# Fitting a minibinder to an archaeal arsenate reductase

How does a small helical protein hold on to a surface made mostly of loops? This site mixed greasy side chains with charged ones and exposed backbone, so a binder had to cover the nonpolar patches without stranding the polar groups between them.

Our target was the arsenate reductase of a Candidatus Woesearchaeota archaeon: MAKKILFVCLGNLVRSQMAEAYYNHLTRSKKASSAGILGYVSEKNNKPSKKAIKVMKEEGIDISKSDVTALDLDIIDESDEIYVLCSKQECPYYLRNSEKETNYWDIDDPIGKSIEEYRKARDQIKKLVLEIV

We began with this 63-residue minibinder: DEFLEELFAAFGFNKVDQRNFRRYLRFLRRLLGREFSPEELLRIIRRFHKFVRRVKPAEEEDQ

Predicted complex (target, then binder):
């Protein structure tokens, strides 16, 4: 039975997109998916941050076709394990009320910051994903 | 409902912001199995508004 992994961050614009892409890339699978807790979907753009796309392309991984997905109960219910990528100040501890095994990774949100902050988040996430593949 | 409309006006939410916030609020209600007090709604919308403020400038920068 194949485990389904769910990566969650606030917006699904950067951190959870990176984690999903690394997991699936490294495992050569589609076992990971991702979603955003706040789930902001604009009418004009439902794709990852352009800076996130750029820094992942530096690693040979294309996330430009991925969609931003708002977290809902069906997505949680369909997953076996959940990884929440949040800083300590933003962590949505109410996800502990789900019945799923939930793990928290302390990753700062690079949105609104320099491209170097995106690379820092990318590198942290790669390291953490390597530990669970 | 009327209180929520007052909050939308106070925070300057456009239609897209309001739609996304209502979805988020519905998700929270279902996950936690309860309604929220006015004080709780204010805290929830304030956090959401902080997120929107970060996202909107970043989207413009990415264009």

Every structure here was predicted, and every verdict on binding was computed from those structures rather than measured.

The binder's second helix ran from the target's Tyr40 and Glu43 toward Leu73 and Tyr94, while its third passed Leu38 and Ile111 and reached Lys50. Each trial was made on the best design so far, which we will call the template.

## Trial 1: Asn20Ser

Once Asn20Ser was introduced, the binder was predicted to be neither tighter nor weaker. In the second helix, asparagine had touched the target's Tyr40 and Val41 and hydrogen-bonded to the Val41 backbone. The shorter serine kept only Tyr40. The lost bond was perhaps dispensable, or offset by new contacts elsewhere. The template stayed as it was.

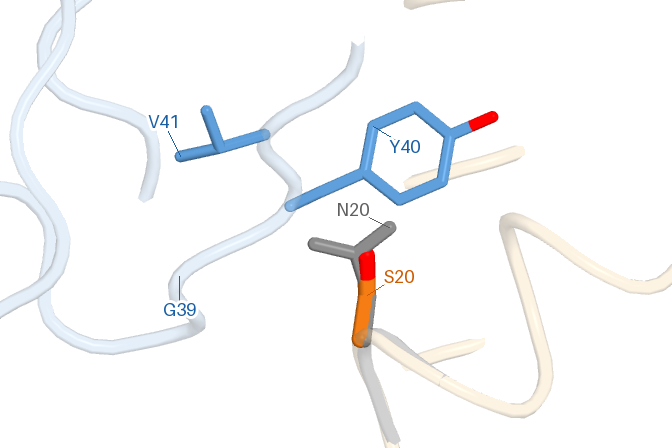
Asn20Ser beside the target's Gly39, Tyr40 and Val41, with the old side chain gray, the new one orange and target residues blue. Each close-up shows one of several predicted models, with close polar atoms joined by dashes; the description keeps to bonds found in a majority of the models.

## Trial 2: Tyr24His

With Tyr24His, the binder appeared in the model to bind more tightly. One turn along the same helix, tyrosine had rested against the target's Ile37 and Leu38. Histidine kept Leu38 and hydrogen-bonded to the Ile37 backbone. A compact ring with polar nitrogens plausibly suited a spot where grease and bare backbone lay side by side. His24 joined the template.

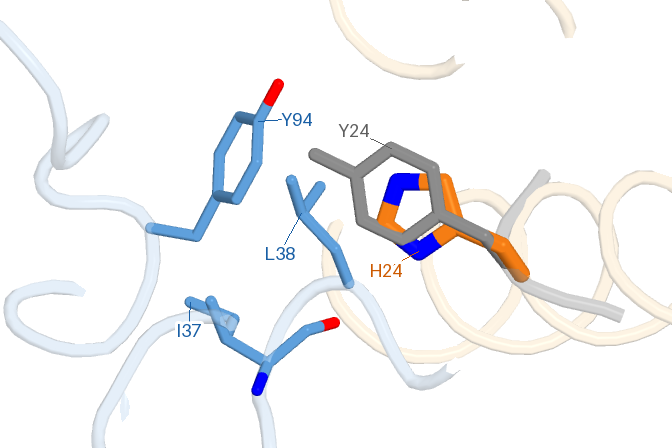
Tyr24His with the target's Ile37, Leu38 and Tyr94.

## Trial 3: Leu32Phe + Asp62Glu

Together, Leu32Phe + Asp62Glu improved the predicted affinity. Leucine in the second helix had only grazed the target's Tyr94, whereas phenylalanine settled against it. Near the binder's C-terminus, glutamate preserved aspartate's hydrogen bonds to the target's Ser49 and Lys50 and lay more closely along Ser49. Either the added ring or the longer acid could have helped, and both were carried forward.

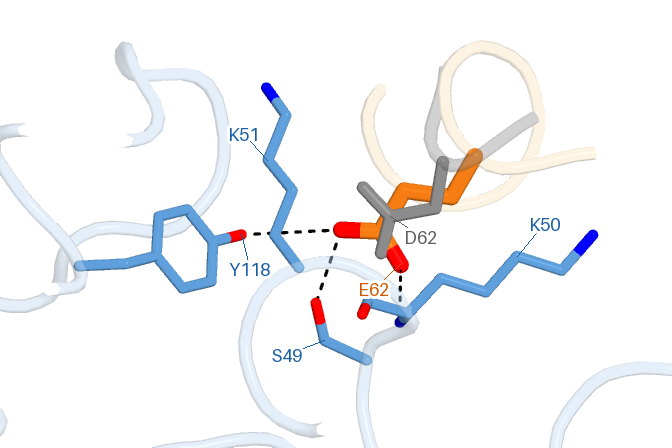
Asp62Glu with the target's Ser49, Lys50, Lys51 and Tyr118.

## Trial 4: Phe48His

Introducing Phe48His sharply lowered the predicted affinity. This third-helix phenylalanine had lain against the target's Leu38 and Tyr40, and with histidine the complex could not be modelled reliably. There were thus no new contacts to interpret, though a smaller, more polar ring probably covered this nonpolar patch poorly. We kept Phe48.

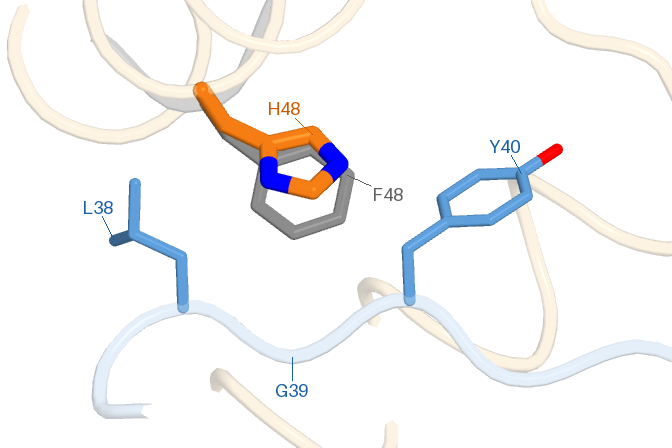
Phe48His, laid onto the earlier design's pose, with the target's Leu38, Gly39 and Tyr40.

## Trial 5: Asp17Glu + Val52Ala

Modelling Asp17Glu + Val52Ala suggested better binding. The contacts offered little explanation. Both old side chains, one from each interface helix, had touched the target's Tyr40, aspartate with a hydrogen bond. Now glutamate sat near the like-charged Glu43 of the target, and alanine merely brushed Val41.

The binder's Asn14 did gain a hydrogen bond to Glu43, and its Asn20 switched backbone partners from Val41 to Tyr40, so the pair may have let the binder reseat against this loop. Both replacements entered the template.

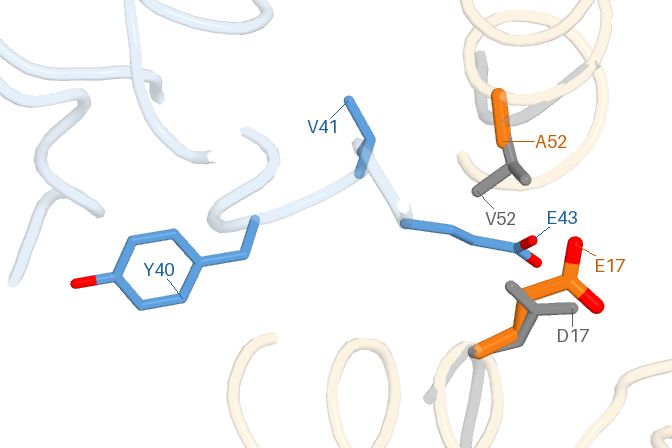
Asp17Glu + Val52Ala with the target's Tyr40, Val41 and Glu43.

## Trial 6: Arg23Lys + Leu31Thr

Carrying Arg23Lys + Leu31Thr, the binder was expected to bind far less readily. In the second helix, arginine had leaned on the target's Tyr40, and leucine had nestled among Leu73, Tyr94 and Leu95. The variant gave no trustworthy complex. A short, polar threonine seemed ill suited to that greasy cluster, but the loss of arginine's flat guanidinium could also have mattered. Neither replacement was kept.

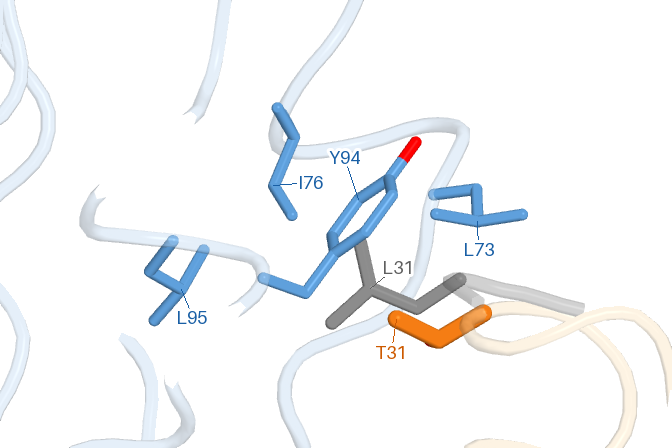
Leu31Thr with the target's Leu73, Ile76, Tyr94 and Leu95.

## Trial 7: Ala58Leu + Glu59His

Once Ala58Leu + Glu59His were introduced, the design became a weaker binder in the prediction. Late in the third helix, leucine reached the target's Ile111, which alanine had hardly met. Histidine exchanged glutamate's hydrogen bond to the target's Ser42 for bonds to the Tyr40 and Asn45 backbone. Those looked like gains, but the binder's Asn14 and Val16 lost hold of Glu43, so the extra bulk may have shifted the fit. The template was unchanged.

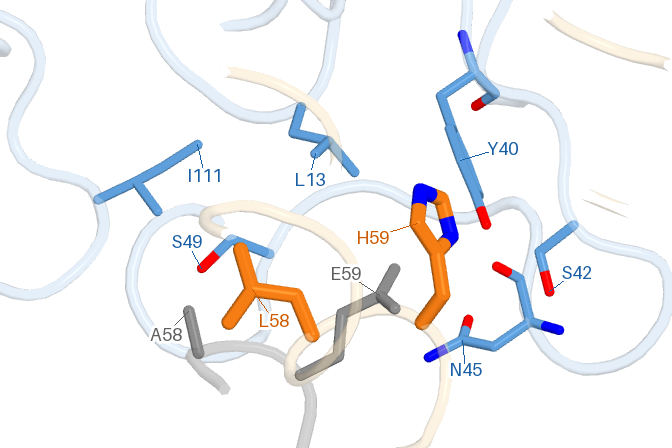
Ala58Leu + Glu59His, with the old binder laid onto the new pose, near the target's Tyr40, Ser42, Asn45 and Ile111.

## Trial 8: His24Tyr + Glu62Asp

With His24Tyr + Glu62Asp, the modelled binder appeared to bind much less tightly. Both restored starting residues. Tyrosine touched the target's Ile37 and Leu38 but gave up histidine's backbone bond. Aspartate still met Lys50, yet lost glutamate's hydrogen bonds to Ser49, Lys50 and Lys51. Aspartate had made some of these in the starting design, so the extra reach perhaps mattered more in the present pose. The blame could not be divided, and we retained His24 and Glu62.

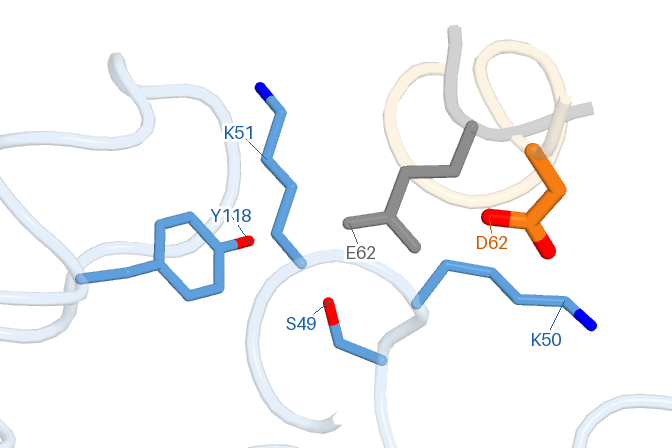
Glu62Asp with the target's Ser49, Lys50, Lys51 and Tyr118.

## Trial 9: Ala10Arg

Introduced into the binder, Ala10Arg gave an improved computed affinity. This position lay in the first helix, and neither side chain made lasting contact with the target. The binder's Phe51 newly touched the target's Ile111, but any link was indirect and the gain remained unexplained. Arg10 became part of the template.

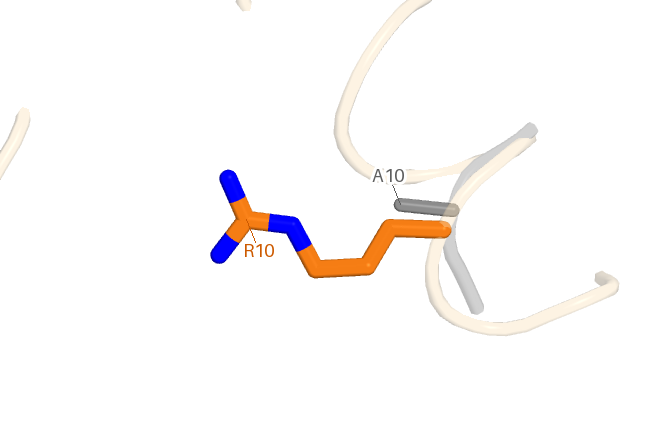
Ala10Arg, with no target residue close enough to be drawn.

## Trial 10: Glu62Arg

Introducing Glu62Arg greatly lowered the expected affinity. Glutamate had hydrogen-bonded to the target's Ser49 and the backbone of Lys50 and Lys51. Arginine stayed in touch with Lys50 but bonded instead to the target's Lys47 and Pro48 backbone. A carboxylate accepts hydrogen bonds while a guanidinium donates them, so arginine presumably could not serve the same partners, and it brought positive charge toward lysines. Glu62 stayed.

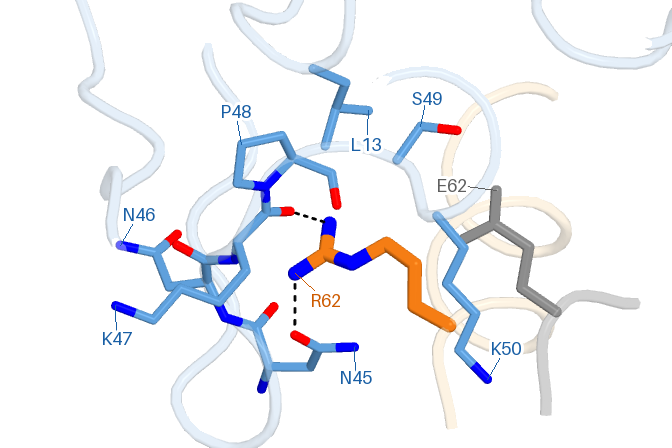
Glu62Arg, with the old binder laid onto the new pose, beside the target's Lys47, Pro48, Ser49 and Lys50.

## Trial 11: Phe32Asn + Phe48Trp

Modelling Phe32Asn + Phe48Trp suggested poorer binding. Asparagine abandoned phenylalanine's contact with the target's Tyr94 and only skimmed Asn97. At binder position 48, tryptophan kept the Val41 contact that phenylalanine now made, added Leu38 and hydrogen-bonded to its backbone. Losing the ring at 32 may have outweighed those additions, although tryptophan was never tested alone. Both phenylalanines remained.

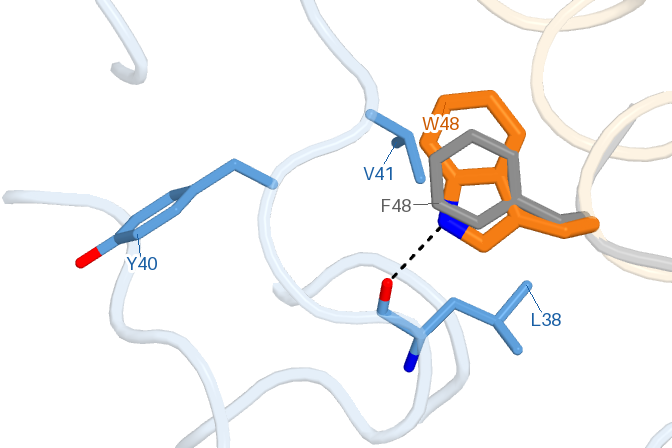
Phe48Trp with the target's Leu38, Tyr40 and Val41.

## Trial 12: Ile44Tyr

Given Ile44Tyr, the binder was predicted to bind less readily. This third-helix isoleucine had sat at the fringe of the target's Tyr94, and tyrosine found no steady partner. Meanwhile, the binder's Leu31 lost contact with the target's Leu95, hinting that the larger ring disturbed nearby packing. We kept isoleucine.

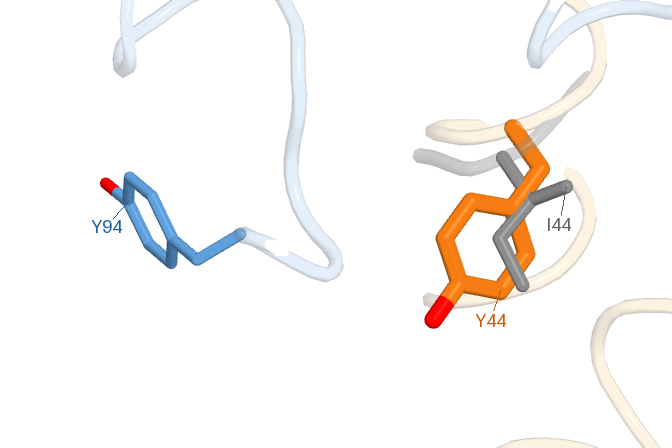
Ile44Tyr near the target's Tyr94.

## Trial 13: Phe32Tyr

Once Phe32Tyr was introduced, the design became a far weaker predicted binder. The difference was only a hydroxyl. Phenylalanine had lain against the target's Tyr94, but tyrosine moved to Tyr93 and hydrogen-bonded to the Tyr94 backbone. The binder's Leu31 also lost Tyr94. Accommodating the hydroxyl apparently cost more in nonpolar packing than the new bond returned. The template kept Phe32.

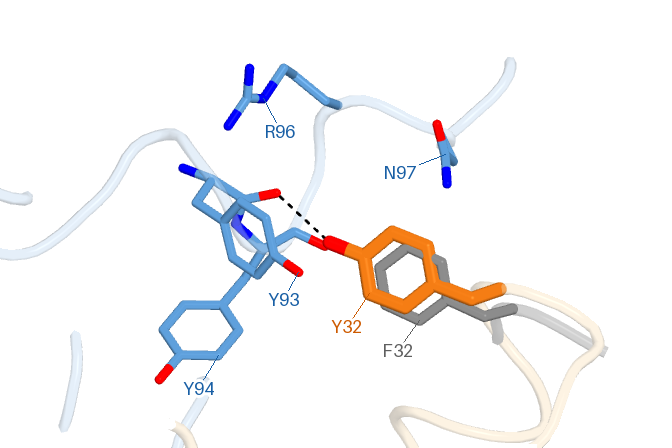
Phe32Tyr with the target's Tyr93, Tyr94, Arg96 and Asn97.

## Trial 14: Phe51Met

With Phe51Met, the binder appeared, by computation, to bind far less tightly. In the third helix, phenylalanine had filled a hollow lined by the target's Leu10, Gly11, Leu38, Val41 and Ile111. With methionine, no convincing arrangement emerged. Since methionine is also nonpolar, the hollow probably needed the breadth and rigidity of a ring. Phe51 was retained.

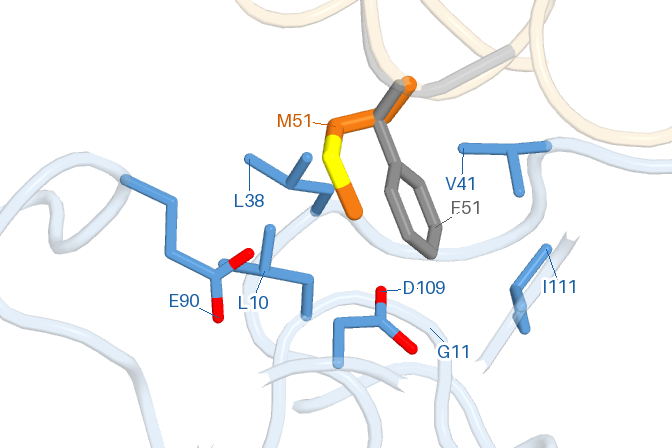
Phe51Met, laid onto the earlier design's pose, among the target's Leu10, Gly11, Leu38, Val41 and Ile111.

## Trial 15: Arg47Leu

Introduced into the binder, Arg47Leu left the predicted affinity badly compromised. From the third helix, arginine had lain against the target's Pro92 and hydrogen-bonded to the Glu90 backbone. Leucine touched Leu38 and Tyr94 instead. The new greasy contacts seemingly could not replace a long hydrogen-bond donor, and Arg47 stayed.

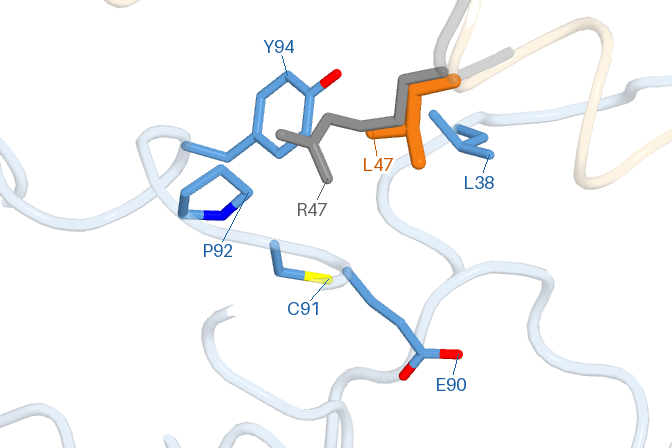
Arg47Leu with the target's Leu38, Glu90, Pro92 and Tyr94.

## Trial 16: Arg47Lys + Glu61Phe

Introducing Arg47Lys + Glu61Phe steeply lowered the modelled affinity. Lysine kept the charge but held neither the target's Glu90 nor Pro92. Near the binder's C-terminus, glutamate had only grazed the target's Lys51, and phenylalanine made no steady contact. The result was consistent with a need for arginine's reach and shape, though the exposed phenylalanine may have contributed. Neither was adopted.

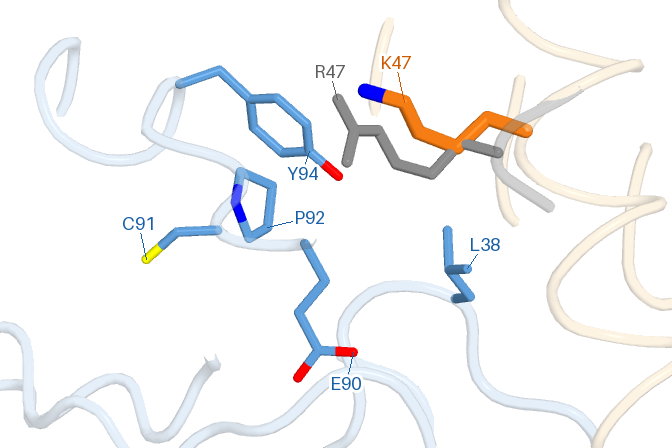
Arg47Lys with the target's Leu38, Glu90, Pro92 and Tyr94.

## What this target wants

The best design was the template from trial 9, carrying Ala10Arg + Asp17Glu + Tyr24His + Leu32Phe + Val52Ala + Asp62Glu. It had a confidently modelled interface and was predicted to bind far better than the start.

Its sequence was: DEFLEELFARFGFNKVEQRNFRRHLRFLRRLFGREFSPEELLRIIRRFHKFARRVKPAEEEEQ

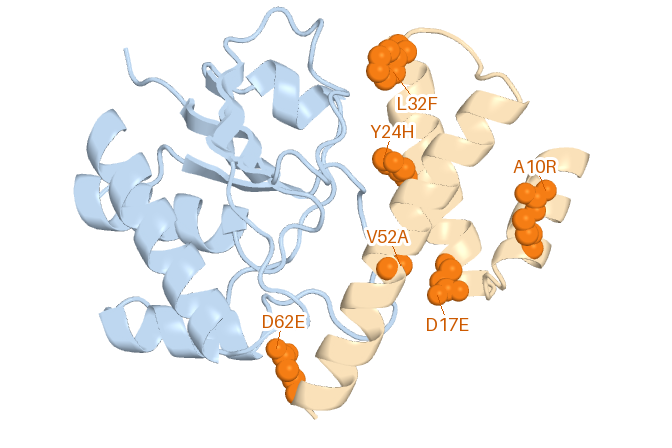
The final complex, with the target pale blue, the binder pale orange and side chains differing from the start as orange spheres.

The predictions favored nonpolar side chains of the right shape on two patches. The binder's Phe48 and Phe51 covered the region around the target's Leu38 and Val41. Its Leu31 and Phe32, alongside the untested Phe27 and Leu28, covered the stretch from Leu73 to Tyr94.

Where the target offered backbone, they favored particular polar partners from the binder: a compact histidine at 24 beside Ile37 and Leu38, arginine at 47 for Glu90, and glutamate at 62 for Ser49 through Lys51. Position 20 tolerated serine, while the benefit of Arg10, Glu17 and Ala52 had no clear direct explanation.

They argued against histidine at 48, methionine at 51, tyrosine at 32 or 44, leucine at 47 and a reversed charge at 62. On this surface, an extra hydrogen bond or greasy contact seemed a poor bargain when it displaced interactions already in place.